Scientist: A binder pays to strip water from charged groups, yet gains by covering greasy ones. How does a nanobody manage a surface that mixes the two? The target is a FadR/GntR family transcriptional regulator from Pseudomonadota.

The target sequence is: NRGSLSDTVYEALHELITTGAFAENSRLPSENDLALEYKVSRPVLRQALSRLRNEGLVESRQGSGSFVSRRATGSISFG

The starting nanobody is: QVQLVESGGGLVQAGGSLRLSCAASGRTSRINNMAWFRQAPGKEREFVAAVEKSGNTEYADSVKGRFTISRDNAKNTVFLQMNSLKPEDTAVYYCAAAPGILSLRNSMFYAYWGQGTQVTVSS

In silico complex, binder last:
Amino acid sequence: NRGSLSDTVYEALHELITTGAFAENSRLPSENDLALEYKVSRPVLRQALSRLRNEGLVESRQGSGSFVSRRATGSISFG
Amino acid sequence: QVQLVESGGGLVQAGGSLRLSCAASGRTSRINNMAWFRQAPGKEREFVAAVEKSGNTEYADSVKGRFTISRDNAKNTVFLQMNSLKPEDTAVYYCAAAPGILSLRNSMFYAYWGQGTQVTVSS
Repeated sequence: NRGSLSDTVYEALHELITTGAFAENSRLPSENDLALEYKVSRPVLRQALSRLRNEGLVESRQGSGSFVSRRATGSISFG
Repeated sequence: QVQLVESGGGLVQAGGSLRLSCAASGRTSRINNMAWFRQAPGKEREFVAAVEKSGNTEYADSVKGRFTISRDNAKNTVFLQMNSLKPEDTAVYYCAAAPGILSLRNSMFYAYWGQGTQVTVSS
């Protein structure tokens, strides 16, 4: 449960991305909006996003925010 | 990987009742949130009610006291008992599901959706 808030947010976002609810190459809501919707602090939200970014599911585009990555399976698989 | 199928919609007179069902199939072990949303012609989809696997529930103000959401975790089925129906309850009702325990009211955070079932309340 502790530290699990970030894990919970990560799992929820991961599912939205992998099911296609958040489409490939689409813009994610802002970090502030996501933190409000998930009722977590922005650091907790950023930790979840960092994990998704490290896994290649999310990418940051300077000045434009965060996006669902376009490729996903071109290199290494993930679940 | 999860399929949701709604049933129980139909035509009913104002003041009447209907019971909607939504059965989840597929990889359902991770589903935690199940919810009903509705959309009337020309309007945005709106939250109706949600229930967590734990049994915790939430309702839109417009239906509180008239609608009851419940679920059968063993059958991965959620129900919406709709009493004292009004013409403004007329809409397509959608079942939705999500794996996380997060915002219950916001449709953008539900990963799985049913096809919808029509409810029409005549005056």

Colleague: It has to cover nonpolar side chains while leaving polar groups either a partner or access to water. The structures and binding effects here all come from evaluating computer-modelled interfaces, not from measurement. Numbering runs sequentially along each chain, without an antibody scheme. Each trial is compared with the working design, the best so far. Initially that is the starting nanobody, which has no reliably modelled position on the target.

Scientist: What happens with Ala111 to Phe, in the binder's CDR3 loop?

Colleague: Predicted affinity is lower. A methyl group becomes a bulky ring, but neither version docks convincingly, so no contact explains the drop.

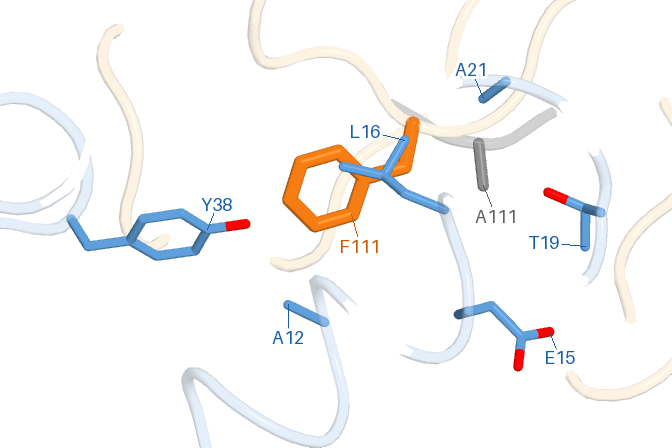
Ala111 to Phe, with the old side chain gray, the new one orange, and target residues including Glu15, Leu16 and Thr19 blue. Dashes in these pictures mark polar contacts in a single prediction; some don't hold up in repeat predictions, and the text doesn't count them.

Scientist: And Phe109 to Asp, in the same loop?

Colleague: That lowers predicted affinity too. It trades an aromatic ring for a small acid, and the binding position stays uncertain.

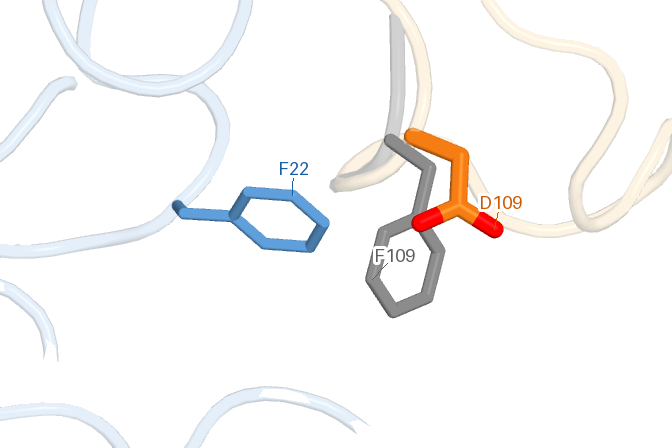
Phe109 to Asp, with target Phe22.

Scientist: What about Ala111 to Lys?

Colleague: The predicted affinity falls. A positive charge might seem suited to a target bearing glutamates, but no dependable arrangement emerges to show any pairing.

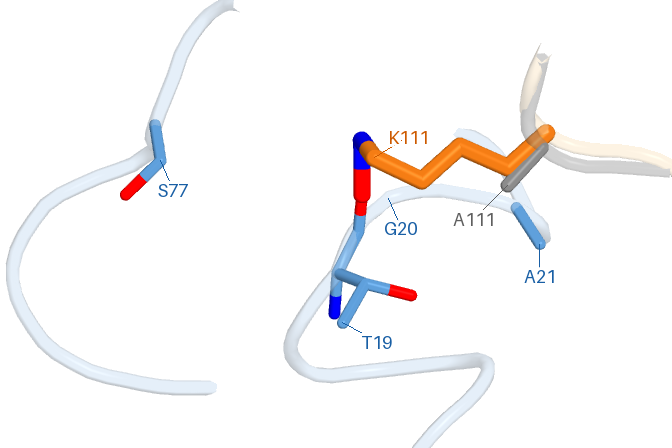
Ala111 to Lys, with target Thr19, Gly20 and Ala21.

Scientist: How does Tyr112 to Lys fare, also in CDR3?

Colleague: It comes out lower in predicted affinity. A flexible, charged chain replaces the ring, with the docking still unresolved.

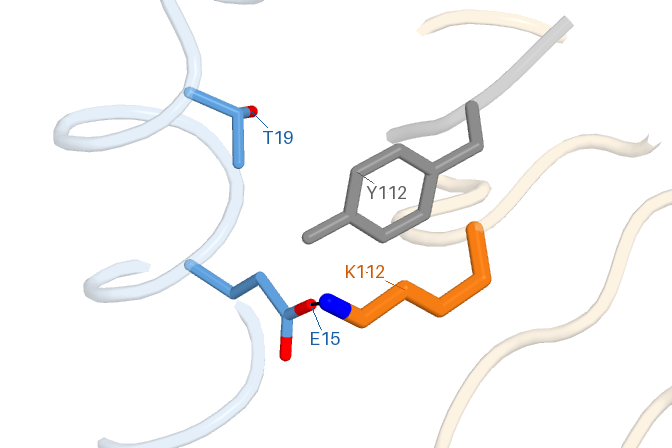
Tyr112 to Lys, with target Glu15 and Thr19.

Scientist: And Met108 to Phe, a little earlier in the loop?

Colleague: Predicted affinity drops. The side chain stays nonpolar while becoming wider and stiffer, but there are no trustworthy contacts to compare.

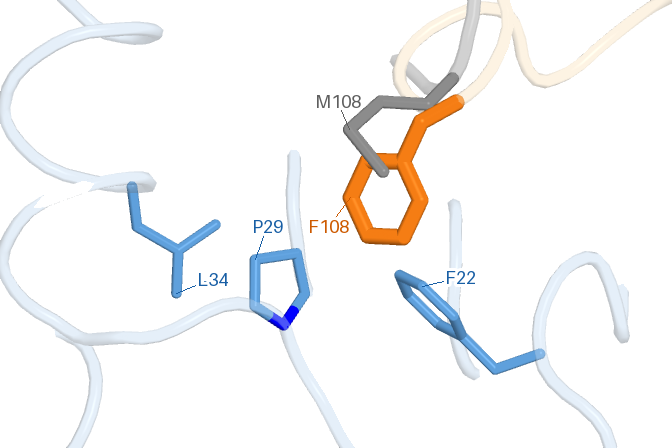
Met108 to Phe, with target Phe22, Pro29 and Leu34.

Scientist: What does Tyr112 to Glu do?

Colleague: It gives lower predicted affinity, again without a settled placement. Both charges do worse than tyrosine here, which may reflect the loss of the ring.

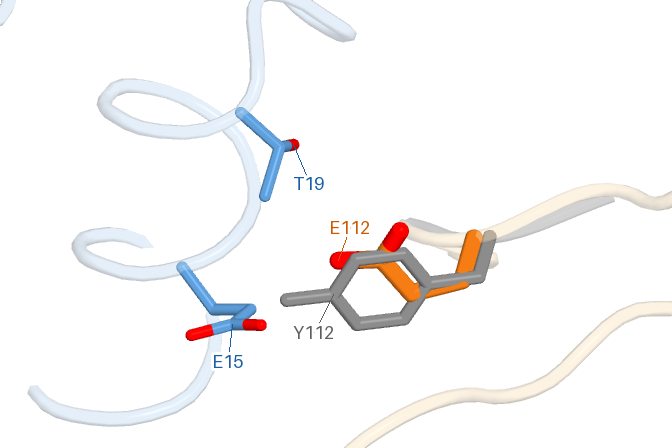
Tyr112 to Glu, with target Glu15 and Thr19.

Scientist: What about Asn106 to Ile, in CDR3?

Colleague: Affinity is predicted to be lower. A polar amide gives way to a branched hydrocarbon, and the model is too uncertain to say why that hurts.

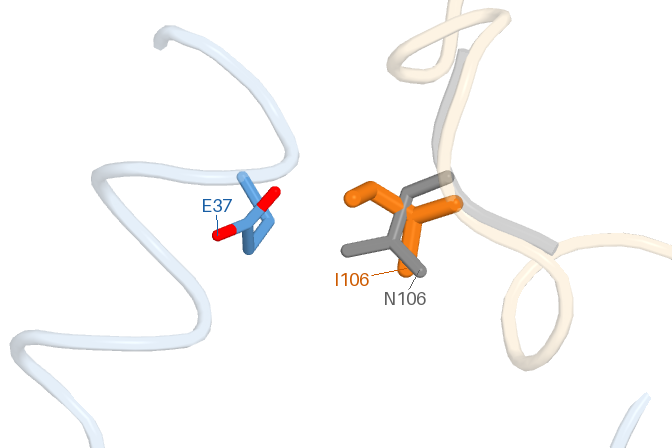
Asn106 to Ile, with target Glu37.

Scientist: And Tyr110 to Arg, further along?

Colleague: The result is lower predicted affinity. Exchanging this ring for a positive charge leaves the binder's placement in doubt, so the starting nanobody remains the working design.

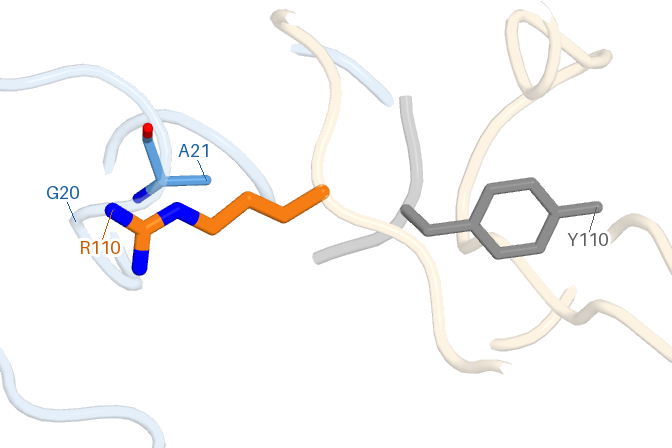
Tyr110 to Arg, with target Gly20 and Ala21.

Scientist: How about Gly100 to Tyr, near the beginning of CDR3?

Colleague: Predicted affinity is higher, and this becomes the working design. The binder now takes up a credible position, with Tyr100 resting against Ala12 in a target helix. Glycine has no side chain and allows great backbone freedom, so tyrosine may help both by adding contact surface and by restricting the loop.

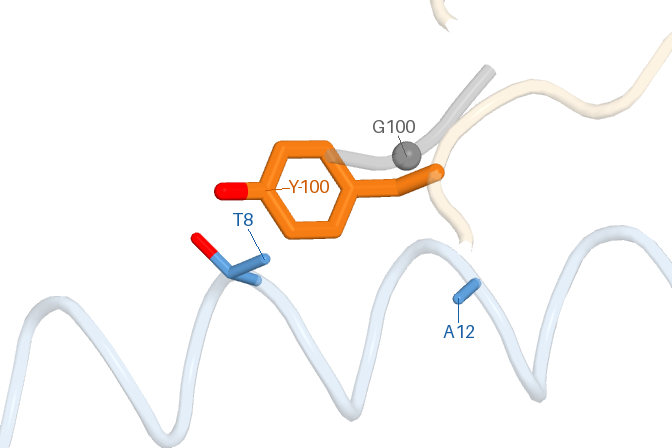
Gly100 to Tyr, with target Thr8 and Ala12.

Scientist: With that in place, what does Phe109 to Tyr do?

Colleague: It makes predicted affinity much higher and is carried forward. Phe109 lies against target Phe22, Leu34, Glu37 and Tyr38. Tyr109 keeps Phe22 and Glu37, leaves Leu34 and Tyr38, and reaches Pro29. Binder Leu102 also loses its contact with target Lys39. A ring with a polar tip may suit this border between nonpolar and acidic groups. No hydrogen bond from the new hydroxyl is evident, though, so the size of the gain is not fully explained.

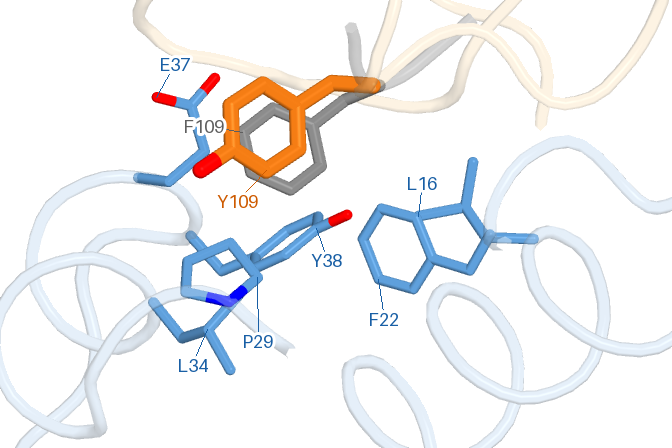
Phe109 to Tyr, with target Phe22, Pro29, Leu34, Glu37 and Tyr38.

Scientist: What happens with Ser103 to Ala, in the middle of CDR3?

Colleague: Predicted affinity is much lower. Ser103 hydrogen-bonds to target Glu37 through both backbone and side chain, whereas alanine only grazes it. Binder Leu102 loses its own hydrogen bonds to Glu37 and meets target Tyr38, while binder Tyr100 shifts from target Lys39 to Thr8. The serine hydroxyl seems to secure a whole stretch of loop against the glutamate.

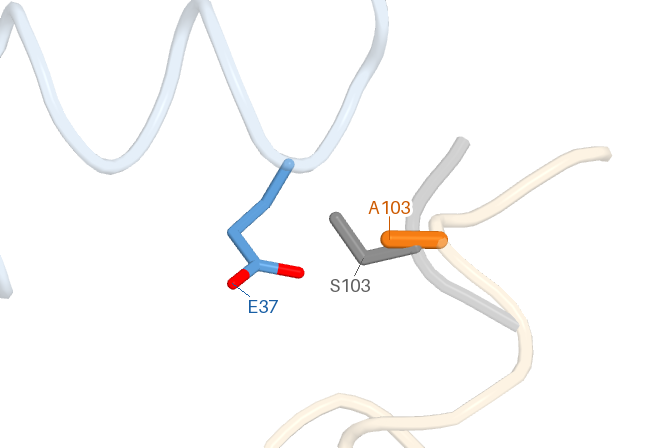
Ser103 to Ala, with target Glu37.

Scientist: And Ala98 to Gly, at the base of the loop?

Colleague: That lowers predicted affinity, although neither residue has a lasting contact with the target. Binder Leu102 loses a backbone hydrogen bond to target Glu37, and binder Ala111 slides from target Glu15 and Leu16 toward Thr19. The added flexibility may disturb the loop's shape.

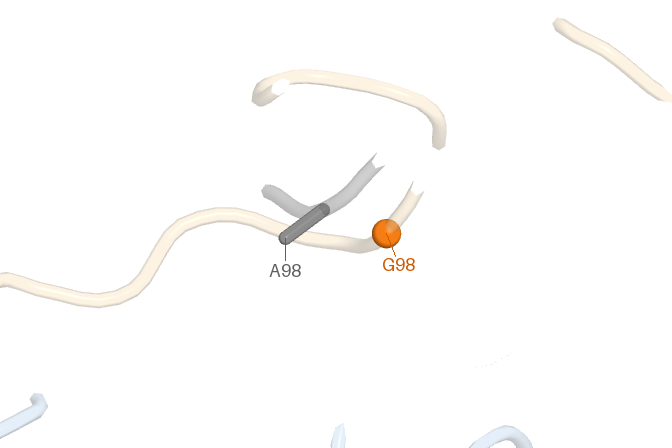
Ala98 to Gly, with no target residue close enough to be drawn.

Scientist: What about Met108 to Leu?

Colleague: Predicted affinity falls sharply. Methionine touches both Phe22 and Pro29 in the target's loops, while leucine retains only Phe22. Phenylalanine also fared worse here in the starting design, so a slender, flexible chain may matter more than greasiness alone.

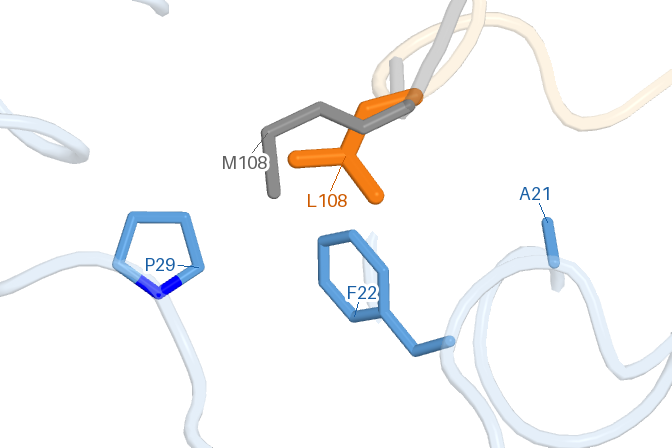
Met108 to Leu, with target Ala21, Phe22 and Pro29.

Scientist: How does Ala111 to Leu fare?

Colleague: Much lower affinity is predicted. Ala111 nestles against Glu15 and Leu16 of the target helix, and its backbone hydrogen-bonds to Thr19. With leucine, the binder no longer docks reliably. There is probably little room for a larger side chain this close to the helix.

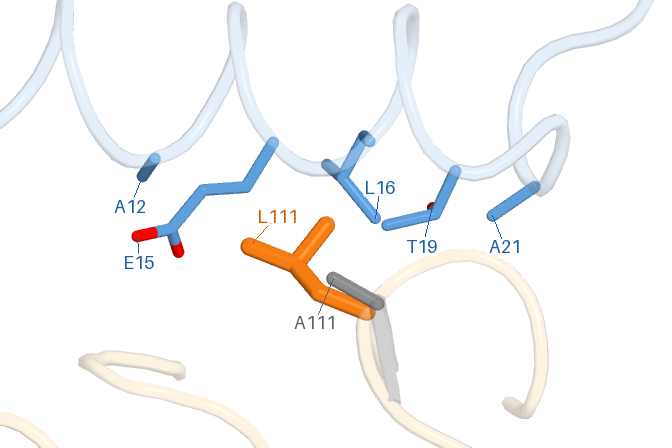
Ala111 to Leu, overlaid on the earlier pose with target Glu15, Leu16 and Thr19.

Scientist: And Ser103 to Pro?

Colleague: This gives far lower predicted affinity. The serine's hydrogen bonds to target Glu37 give way to an uncertain binding position. Proline has neither a hydroxyl nor a backbone NH to donate, and it constrains the loop. Together with the alanine result, this suggests the position needs a side-chain hydrogen-bond donor.

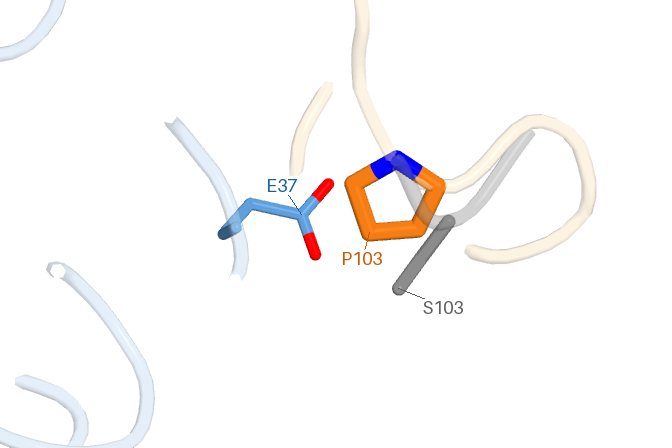
Ser103 to Pro, overlaid on the earlier pose with target Glu37.

Scientist: What does Ile101 to Leu do, also in CDR3?

Colleague: Predicted affinity goes down. Isoleucine sits against target Glu37 and Tyr38, whereas leucine only brushes these and Lys39. Binder Leu102 loses its hydrogen bonds to Glu37, and binder Tyr100 leaves Lys39. New contacts, from binder Leu102 to target Tyr38 and from binder Tyr109 to target Leu34 and Tyr38, do not compensate. Isoleucine branches next to the backbone, which may hold this segment in register.

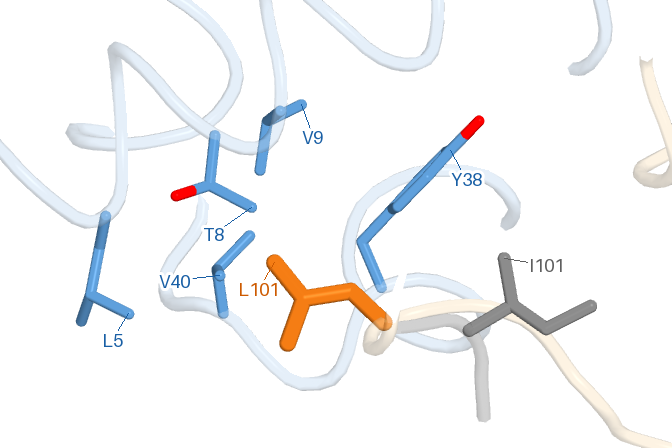
Ile101 to Leu, with target residues including Val9, Tyr38 and Val40.

Scientist: And next door, Leu102 to Tyr?

Colleague: Predicted affinity is essentially unchanged, so the working design keeps leucine. Both residues lie against target Glu37 and make the same backbone hydrogen bonds to it, including one to its backbone. This position appears to work mainly through its main chain.

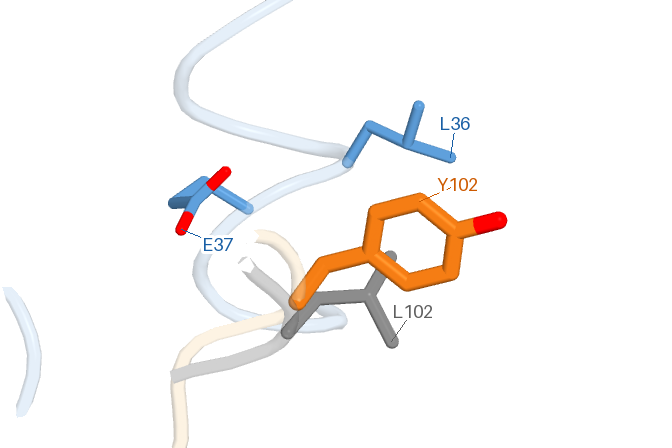
Leu102 to Tyr, with target Leu36 and Glu37.

Scientist: What about Ala111 to Glu?

Colleague: Predicted affinity is far lower. Alanine's fit against target Glu15, Leu16 and Thr19 is replaced by a model with no dependable placement. Repulsion from Glu15 could contribute, but Phe, Lys and Leu also did worse than alanine, making size the simpler inference.

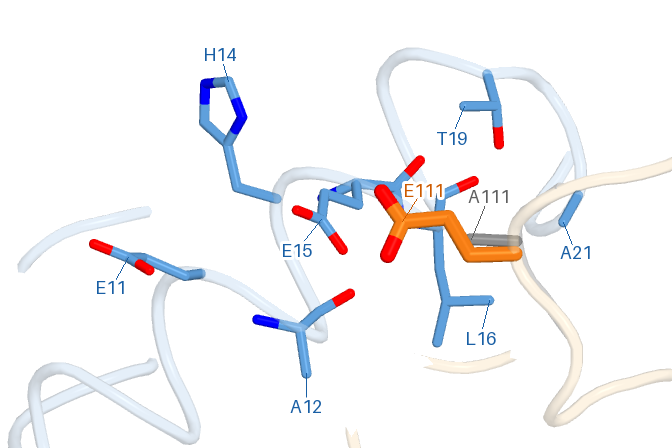
Ala111 to Glu, overlaid on the earlier pose with target residues including Glu15, Leu16 and Thr19.

Scientist: And Tyr112 to Phe?

Colleague: It raises predicted affinity and joins the working design. Tyrosine lies against target Glu15 and Thr19 and hydrogen-bonds to Glu15. Phenylalanine keeps the packing and gives up the hydrogen bond. That bond may not repay the cost of removing water from the hydroxyl. The ring seems to be the useful part, consistent with the earlier Lys and Glu results.

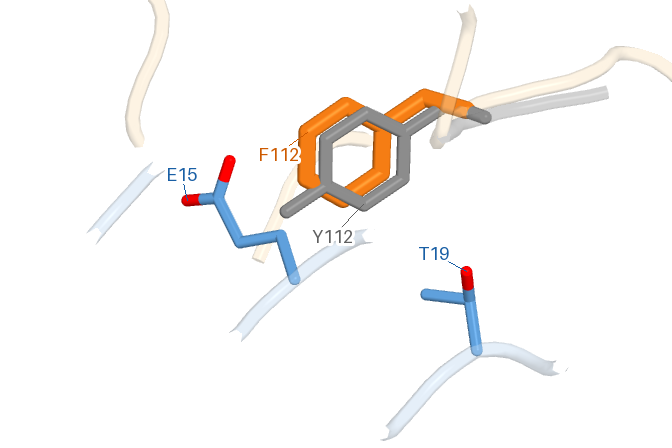
Tyr112 to Phe, with target Glu15 and Thr19.

Scientist: Which design is best overall?

Colleague: The one combining Gly100 to Tyr, Phe109 to Tyr and Tyr112 to Phe. Its predicted affinity is much higher than the starting nanobody's, and its interface is modelled with confidence.

Its sequence is: QVQLVESGGGLVQAGGSLRLSCAASGRTSRINNMAWFRQAPGKEREFVAAVEKSGNTEYADSVKGRFTISRDNAKNTVFLQMNSLKPEDTAVYYCAAAPYILSLRNSMYYAFWGQGTQVTVSS

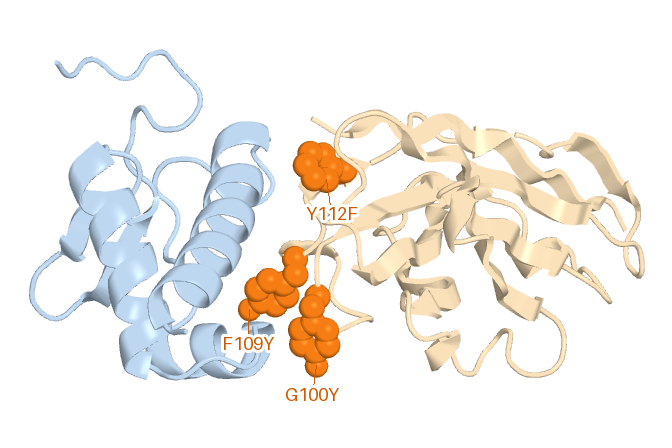
The whole final complex, with the target pale blue, the binder pale orange, and side chains that differ from the start as orange spheres.

Scientist: So what does this target want from a binder?

Colleague: The predictions favor a CDR3 that meets each polar and nonpolar patch with a closely matched shape. Target Glu37 takes hydrogen bonds from the backbone of binder Leu102, where tyrosine serves about as well, and from binder Ser103, which needs its hydroxyl. Just before them, binder Ile101 contacts target Tyr38, and binder Tyr100 now rests against target Lys39. Target Phe22 and Pro29 are best covered by the binder's flexible Met108 and aromatic Tyr109.

Along the target helix bearing Glu15, Leu16 and Thr19, the predictions favor a small alanine at binder position 111 and a plain aromatic ring at 112. Binder Pro99 touches target Ala12, and Arg30 in CDR1 forms salt bridges with target Glu11 and Glu15, though no trial tests either binder residue.

On the binder, the predictions argue against bulk at 111, charge in place of the rings at 109, 110 and 112, loss of the hydroxyl at 103, and glycine at 98 or 100. Even leucine for Ile101 or Met108 lowers predicted affinity, so nonpolar side chains should not be treated as interchangeable here.